User: The target is the DUF2384 domain-containing protein from Endobacter medicaginis: MSTPAASSDTPTDAESAAAVKAVLALMERWQLSDSQQCAVLGIDAAQLAEWRAGRVELRPVDARSLGLLLSIHRSLRMAFTDPERGYAWVRKPNEAFAGRSALNVMCEPGGLERVAAYLAAEIMIQ
The starting minibinder is: MDDDEVIELFLKNPKDDVYFIALVFVREAVKKYREPGSGEDLEGYLEKYKEKLKDYLDEEEAELFSFLFRFIFREIERRR

Predicted complex (target, then binder):
């Protein structure tokens, strides 16, 4: 089996597996239910089970969701010295989101982009 | 920021969150890659950077770093 030569746009299988593993661990630290993990990732329960088993195949939209989630985590780690405050922030009601939590927003279509952009602007990171 | 500064940032801020190490280095590496005069294509630069960090990142962290590098580089390029 030959994988097409990886362009700058396509992660390798090893890169994809590492990213999924990191995001699954992150979502456990955020204390997301399985349904919340599915909603945030934009995948169904069968796909989530495959990823947890280490069988990772990413659509371009999946790779983007993973990158946005890791970027959100990076922003929170930069903003809060104590990682637990960042994990808690995800569930806190937030006036920037009309009183909803960032988690509620992330469960909606386009929500990952909105939360990532909010954090980037708030802490001036790129 | 040059390579020595990136390594110094890592050493100054050791973390118990394994994902944080990769996250700290990747944005600075992307910024350095985009500086005028780099001349290197993305794949070559990525391999060189991973070699420089091999004593600090295990294999899985290096793969995560590579994933994030591609993502952040693409995001920055999309804004141009």
């Amino acid at each position: 089996m030959s994988t097409p030569a990886a362009s700058s746009d396509t992660p390798t299988d090893a890169e994809s597996a590492a990213a999924v593993k990191a995001v699954l661990a992150l979502m456990e630290r955020w204390q997301l239910s399985d349904s919340q993990q599915c909603a945030v990732l934009g995948i169904d329960a069968a796909q989530l089970a495959e990823w947890r088993a280490g069988r990772v195949e990413l659509r371009p939209v999946d790779a983007r969701s993973l990158g946005l989630l890791l970027s959100i985590h990076r922003s929170l780690r930069m903003a809060f010295t104590d990682p637990e405050r960042g994990y808690a922030w995800v569930r806190k009601p937030n006036e920037a989101f009309a009183g909803r939590s960032a988690l509620n927003v992330m469960c909606e279509p386009g929500g990952l982009e909105r939360v990532a952009a909010y954090l980037a602007a708030e802490i001036m990171i790129q | 920021m040059d390579d020595d500064e990136v390594i110094e940032l890592f050493l100054k801020n050791p973390k118990d969150d394994v994902y944080f190490i990769a996250l700290v280095f990747v944005r600075e590496a992307v910024k350095k890659y985009r500086e005028p005069g780099s001349g290197e294509d993305l794949e070559g630069y990525l391999e060189k950077y991973k070699e420089k960090l091999k004593d600090y990142l295990d294999e899985e962290e290096a793969e995560l770093f590579s994933f994030l590098f591609r993502f952040i580089f693409r995001e920055i390029e999309r804004r141009r």

Expert: Every structure and effect on binding here is computed, not measured.

User: Step 1 is F71I. Binder F71, in helix 4, rests against target R64, G67 and L68. How does the variant fare?

Expert: It is predicted to fare far worse. No reliable pose emerges, but isoleucine may be too short to cover the surface under the ring.

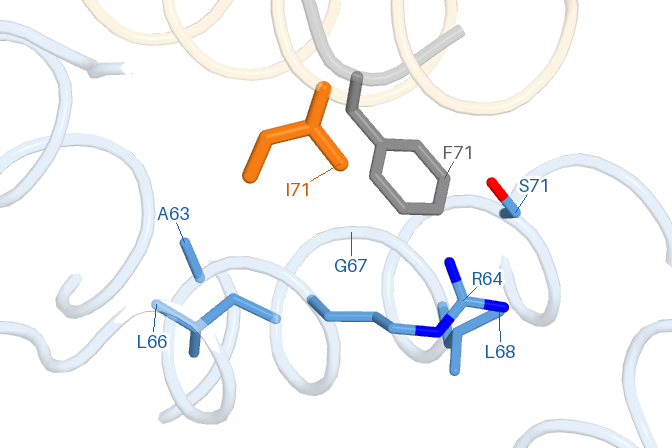
F71I overlaid on the earlier pose, with the old side chain gray, the new one orange, and target residues including R64, G67 and L68 blue. Here and below, any dashes link polar atoms that lie close in one sampled model; the discussion ignores those that don't recur across predictions.

User: Step 2 is E43R/F71I/E75V. Besides F71's contacts, E43 grazes target S7 and S8, and E75 salt-bridges target R64. Should I worry about binding?

Expert: Yes, it is predicted to worsen greatly, again without a dependable pose. F71I alone could account for that.

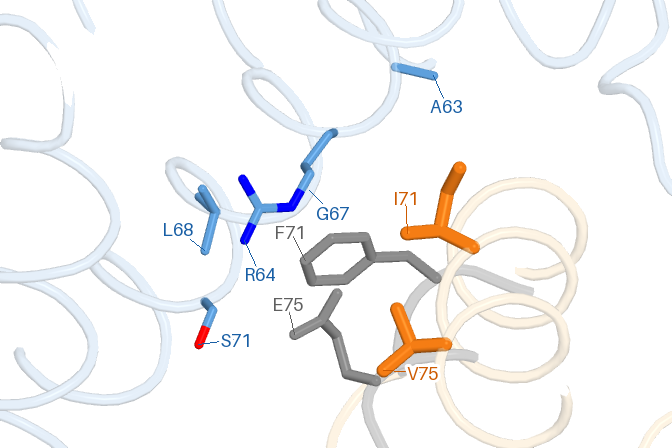
F71I/E75V near target R64, G67 and L68.

User: Step 3 is L23F/E60L/R74P. These binder positions touch target R74, K21 and D9, respectively. Does the binder attach better?

Expert: No, it is expected to attach far less well. No trustworthy pose shows why, though proline may disrupt helix 4.

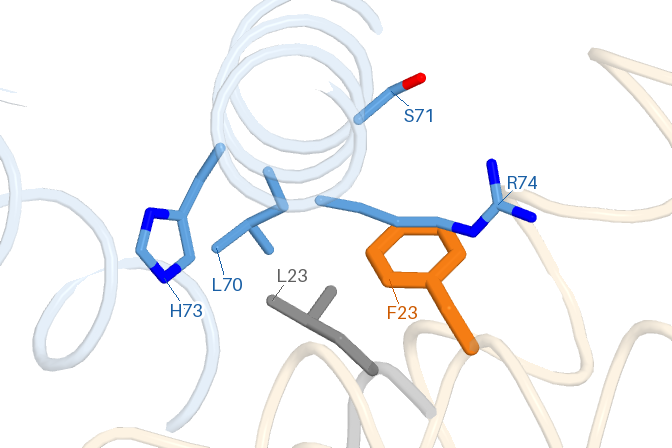
L23F near target H73 and R74.

User: Step 2 and step 3 aside, which way does binding move with step 4, I72Y? Binder I72 has no consistent target contact.

Expert: Upward, by prediction. Y72 hydrogen-bonds to target R74, probably supplying a polar partner that isoleucine cannot. This becomes the parent sequence, the base for further edits.

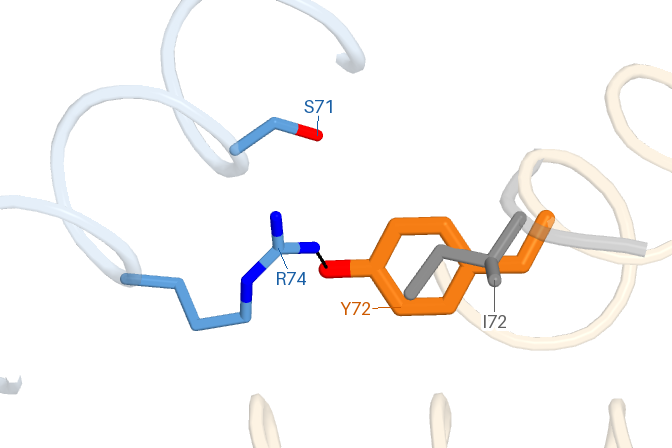
I72Y near target S71 and R74.

User: Step 5 is E60D/E63R/L64I. E60 pairs with target K21, E63 lies against target A14 and E15, and L64 meets target A22. What happens to affinity?

Expert: Predicted affinity falls. D60 keeps the salt bridge but loses its packing, R63 touches target A14 and A18, and I64 moves to target A18. Poorer packing may contribute, but no edit is isolated.

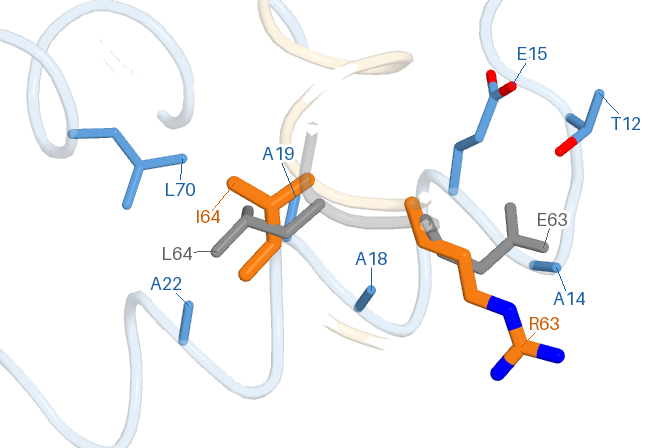
E63R/L64I near target A14, E15, A18 and A22.

User: Step 6 is F67L. Binder F67 nestles among target P11, E15, A19, A63, L66 and L70. Could this weaken the interaction?

Expert: Yes, it is expected to weaken it severely. No reliable pose remains, and leucine probably cannot fill this broad, mostly nonpolar site.

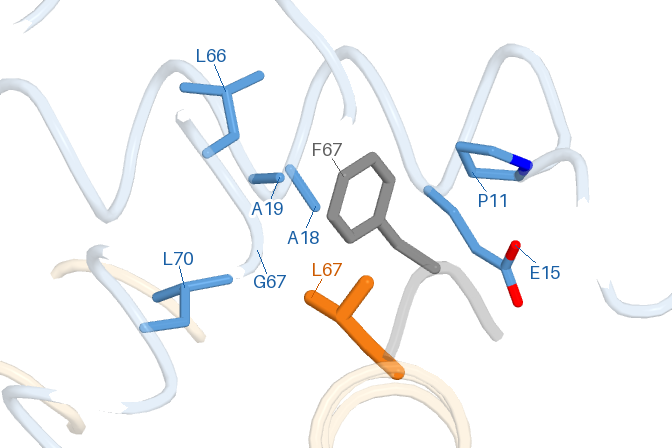
F67L near target P11, A19, L66 and L70.

User: Step 7 is R70H/F71N/R74Y. R70 bonds with target S8 and E15, F71 covers target R64, G67 and L68, and binder R74 touches target D9. How does this compare with the parent sequence?

Expert: It is predicted to fare worse. N71 hydrogen-bonds to the target's G67 backbone and S71, while H70 and Y74 merely brush target E15 and R64. The new bonds apparently do not repay the lost ring and salt bridge.

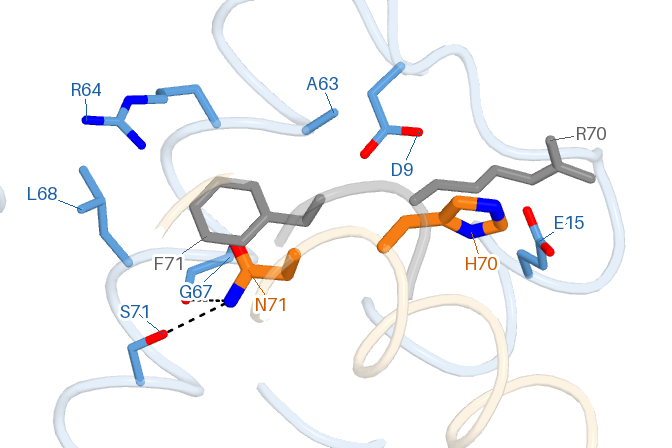
R70H/F71N near target E15, G67 and S71.

User: Step 8 is F71L, replacing that same ring. Is there cause for concern?

Expert: Yes, predicted binding is far worse. L71 retains target G67 but loses target R64 and L68. Being hydrophobic seems insufficient, and a flat ring probably suits the surface left open by glycine.

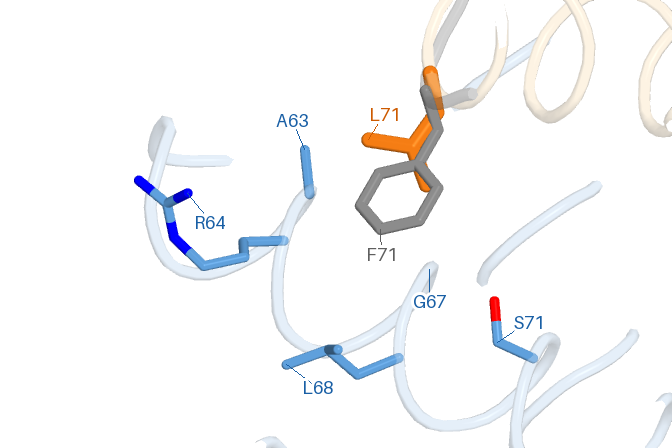
F71L near target R64, G67 and L68.

User: Step 9 is N13F/E63R/F71L. Loop residue N13 has no regular contact, E63 meets target A14 and E15, and F71 covers the target's G67 patch. Is attachment better?

Expert: No, modelled attachment is much poorer. F13 finds no partner, R63 keeps the same neighbours, and L71 only skims the target. The pose shifts, breaking the bonds from binder Y72 and E75. F71L may suffice to explain the loss.

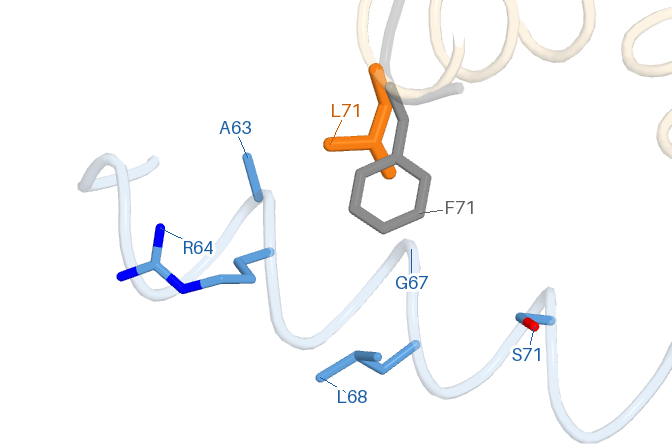
F71L near target A63, R64 and G67.

User: Step 10 is E43L/F71I/E75R. E43 grazes target S8, F71 covers its usual patch, and E75 pairs with target R64. Which direction does binding take?

Expert: Steeply downward, in the prediction. L43 settles against target S8, but I71 and R75 hardly reach the target, and Y72 loses its hydrogen bond. Removing the ring is again a likely cause, perhaps compounded by the lost salt bridge.

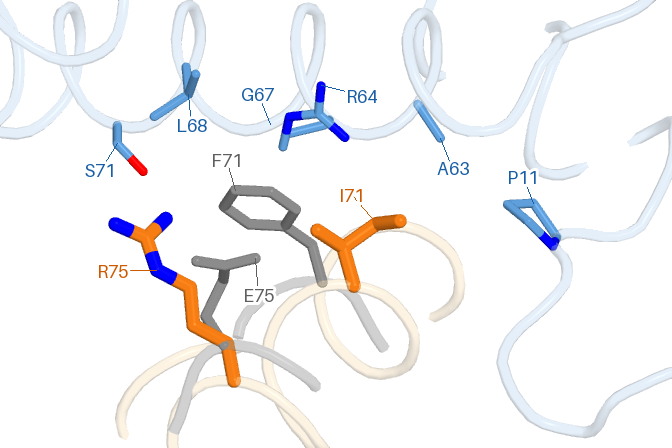
F71I/E75R near target P11, A63, R64 and L68.

User: Step 11 is Y72D. Y72 hydrogen-bonds to target R74. What does affinity do?

Expert: Computed affinity holds about steady. D72 salt-bridges the same arginine, suggesting that either polar partner serves. The parent sequence keeps Y72.

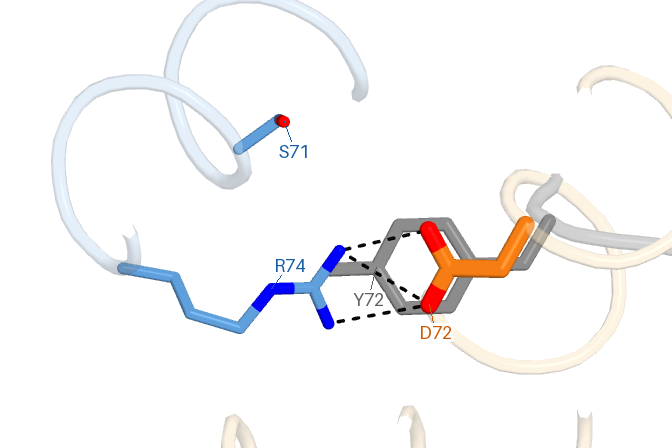
Y72D near target S71 and R74.

User: Step 12 is V18I/D55P/E63A. V18 and D55 lack steady contacts, while E63 sits against target A14 and the similarly charged E15. Might the interaction weaken?

Expert: Unlikely; it is predicted to strengthen. Binder A63 keeps both neighbours, and I18 and P55 still make no lasting contact. Relief of charge repulsion is plausible, though not isolated. All three edits enter the parent sequence.

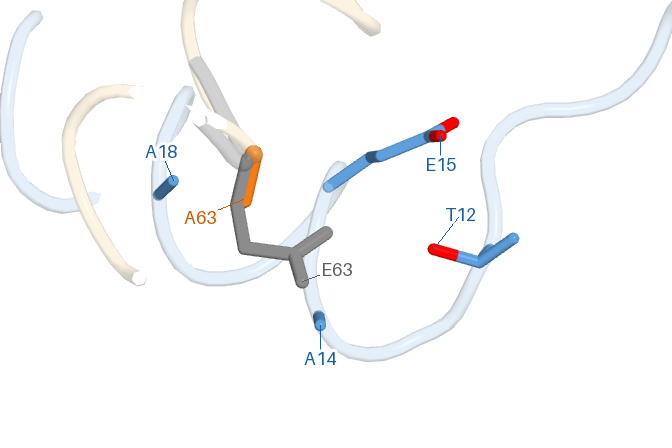
E63A near target A14 and E15.

User: Step 13 is D16R/F20W/L64F. D16 brushes target R77, F20 touches target M78, and L64 meets target A18 and A22. How does this variant fare?

Expert: It is predicted to fare better. F64 additionally reaches target L70, W20 grazes target R74, and R16 has no stable contact. Binder D17 and R78 gain salt bridges to target R74 and E113, respectively. Fuller packing and these bridges may both help. This is the new parent sequence.

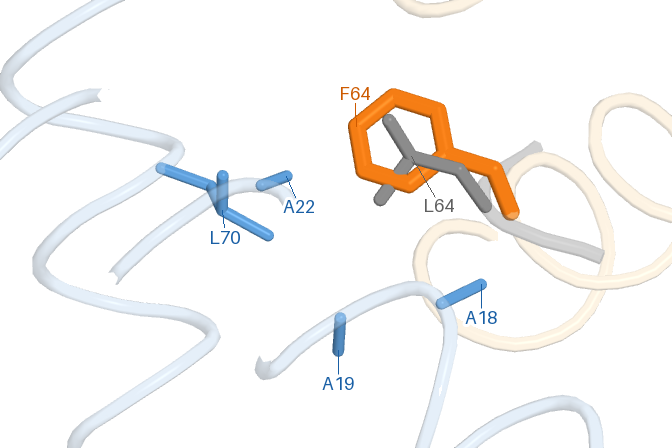
L64F near target A18, A22 and L70.

User: Step 14 is R74Q. Binder R74 lies against target D9 and salt-bridges it. Should I fear for binding?

Expert: No, predicted binding is about unchanged. Q74 hydrogen-bonds to the backbone of target D9, which may compensate. The parent sequence keeps arginine.

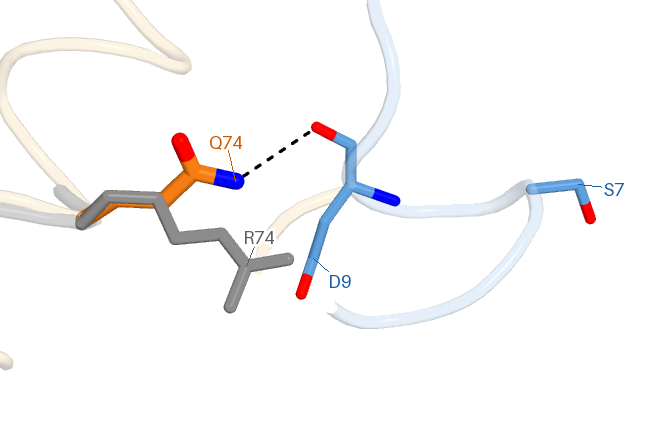
R74Q near target S7 and D9.

User: Step 15 is R16D/E43Q/F64L. R16 has no steady partner, E43 skims target S8, and F64 spans target A18, A22 and L70. Does the binder attach better?

Expert: No, it is expected to attach less well. D16 pairs with target R77, Q43 still skims target S8, and L64 retains only target A22. Reduced packing may matter, but the effects cannot be separated here.

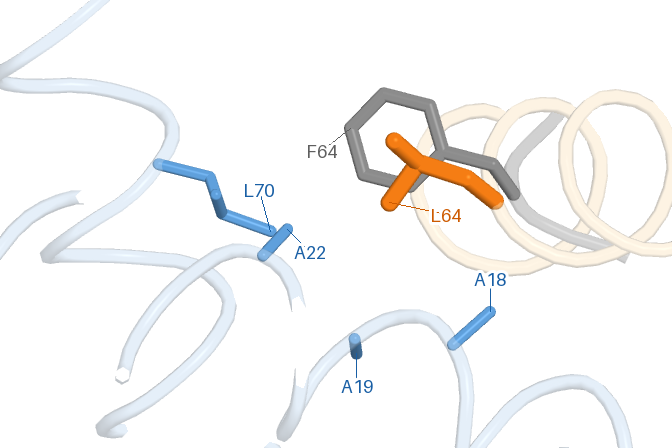
F64L near target A18, A22 and L70.

User: Step 16 is R16D/L23N/R74Q. R16 and L23 lack consistent contacts, and binder R74 pairs with target D9. Where does binding go?

Expert: Downward, as modelled. D16 bridges to target R77, N23 touches target R74, and Q74 bonds to the target's D9 backbone. Binder R78 loses its bridge to target E113. Since R74Q alone is about neutral, the other edits are likelier causes.

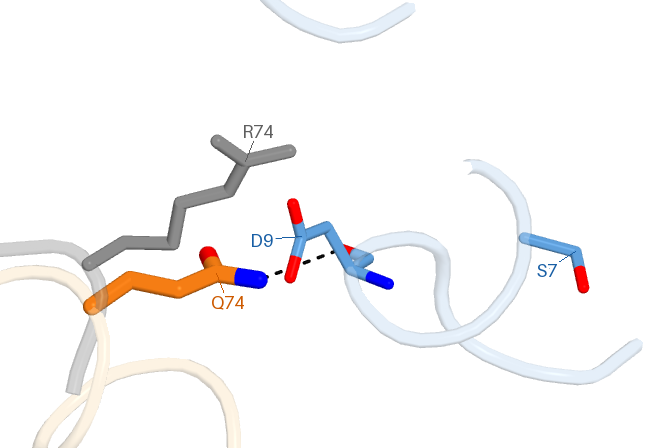
R74Q beside target S7 and D9.

User: Step 17 is R16D alone, replacing that unpartnered loop arginine. What happens to affinity?

Expert: Predicted affinity falls. D16 gains a salt bridge to target R77, but binder L42 loses target D9 and binder R78 loses its bridge to target E113. The local gain may cost contacts elsewhere, although the mechanism is unclear. This edit could also explain steps 15 and 16.

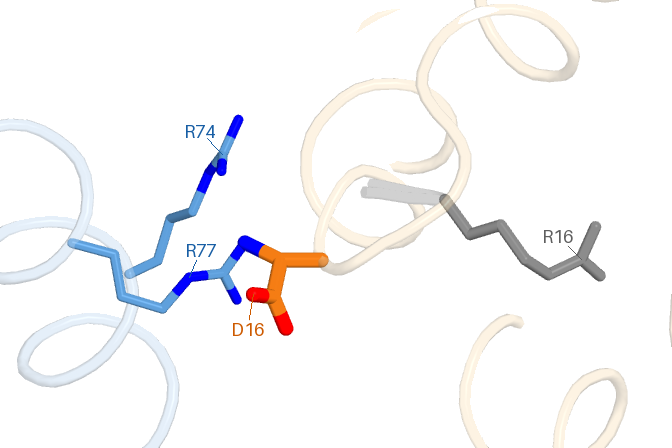
R16D near target R74 and R77, with the old binder overlaid on the new pose.

User: Which design is best overall?

Expert: The parent sequence from step 13, carrying D16R/V18I/F20W/D55P/E63A/L64F/I72Y, is predicted to bind far better than the start, with a confidently modelled interface. Its sequence is: MDDDEVIELFLKNPKRDIYWIALVFVREAVKKYREPGSGEDLEGYLEKYKEKLKPYLDEEEAAFFSFLFRFYFREIERRR

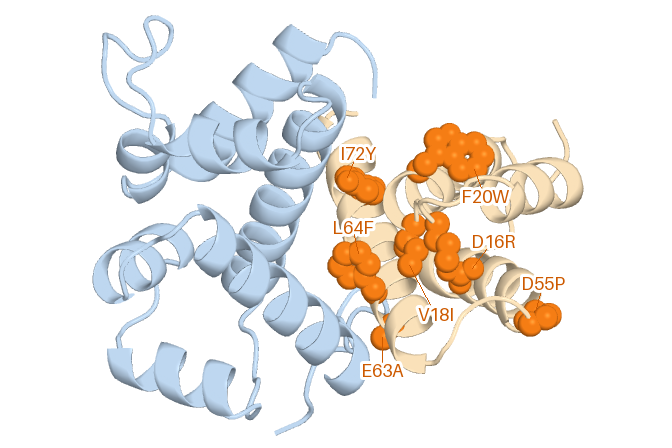
The final complex, with the target pale blue, the binder pale orange and side chains that differ from the start as orange spheres.

User: What does this target want from a binder?

Expert: The predictions favor an aromatic face on binder helix 4. F67 fills the site around target A19, L66 and L70, and F71 covers target R64, G67 and L68. F64 extends that face, though its benefit is never isolated.

Around these rings, binder E60, R70, E75 and R78 pair with target K21, E15, R64 and E113, respectively. Binder position 72 does well with tyrosine or aspartate, and position 74 accepts arginine or glutamine. A small, neutral residue at binder position 63 may help beside target E15.

The predictions argue against leucine at binder position 67, leucine or isoleucine at 71, and aspartate in place of R16. A new salt bridge or hydrogen bond is no guarantee of a gain when other contacts are lost.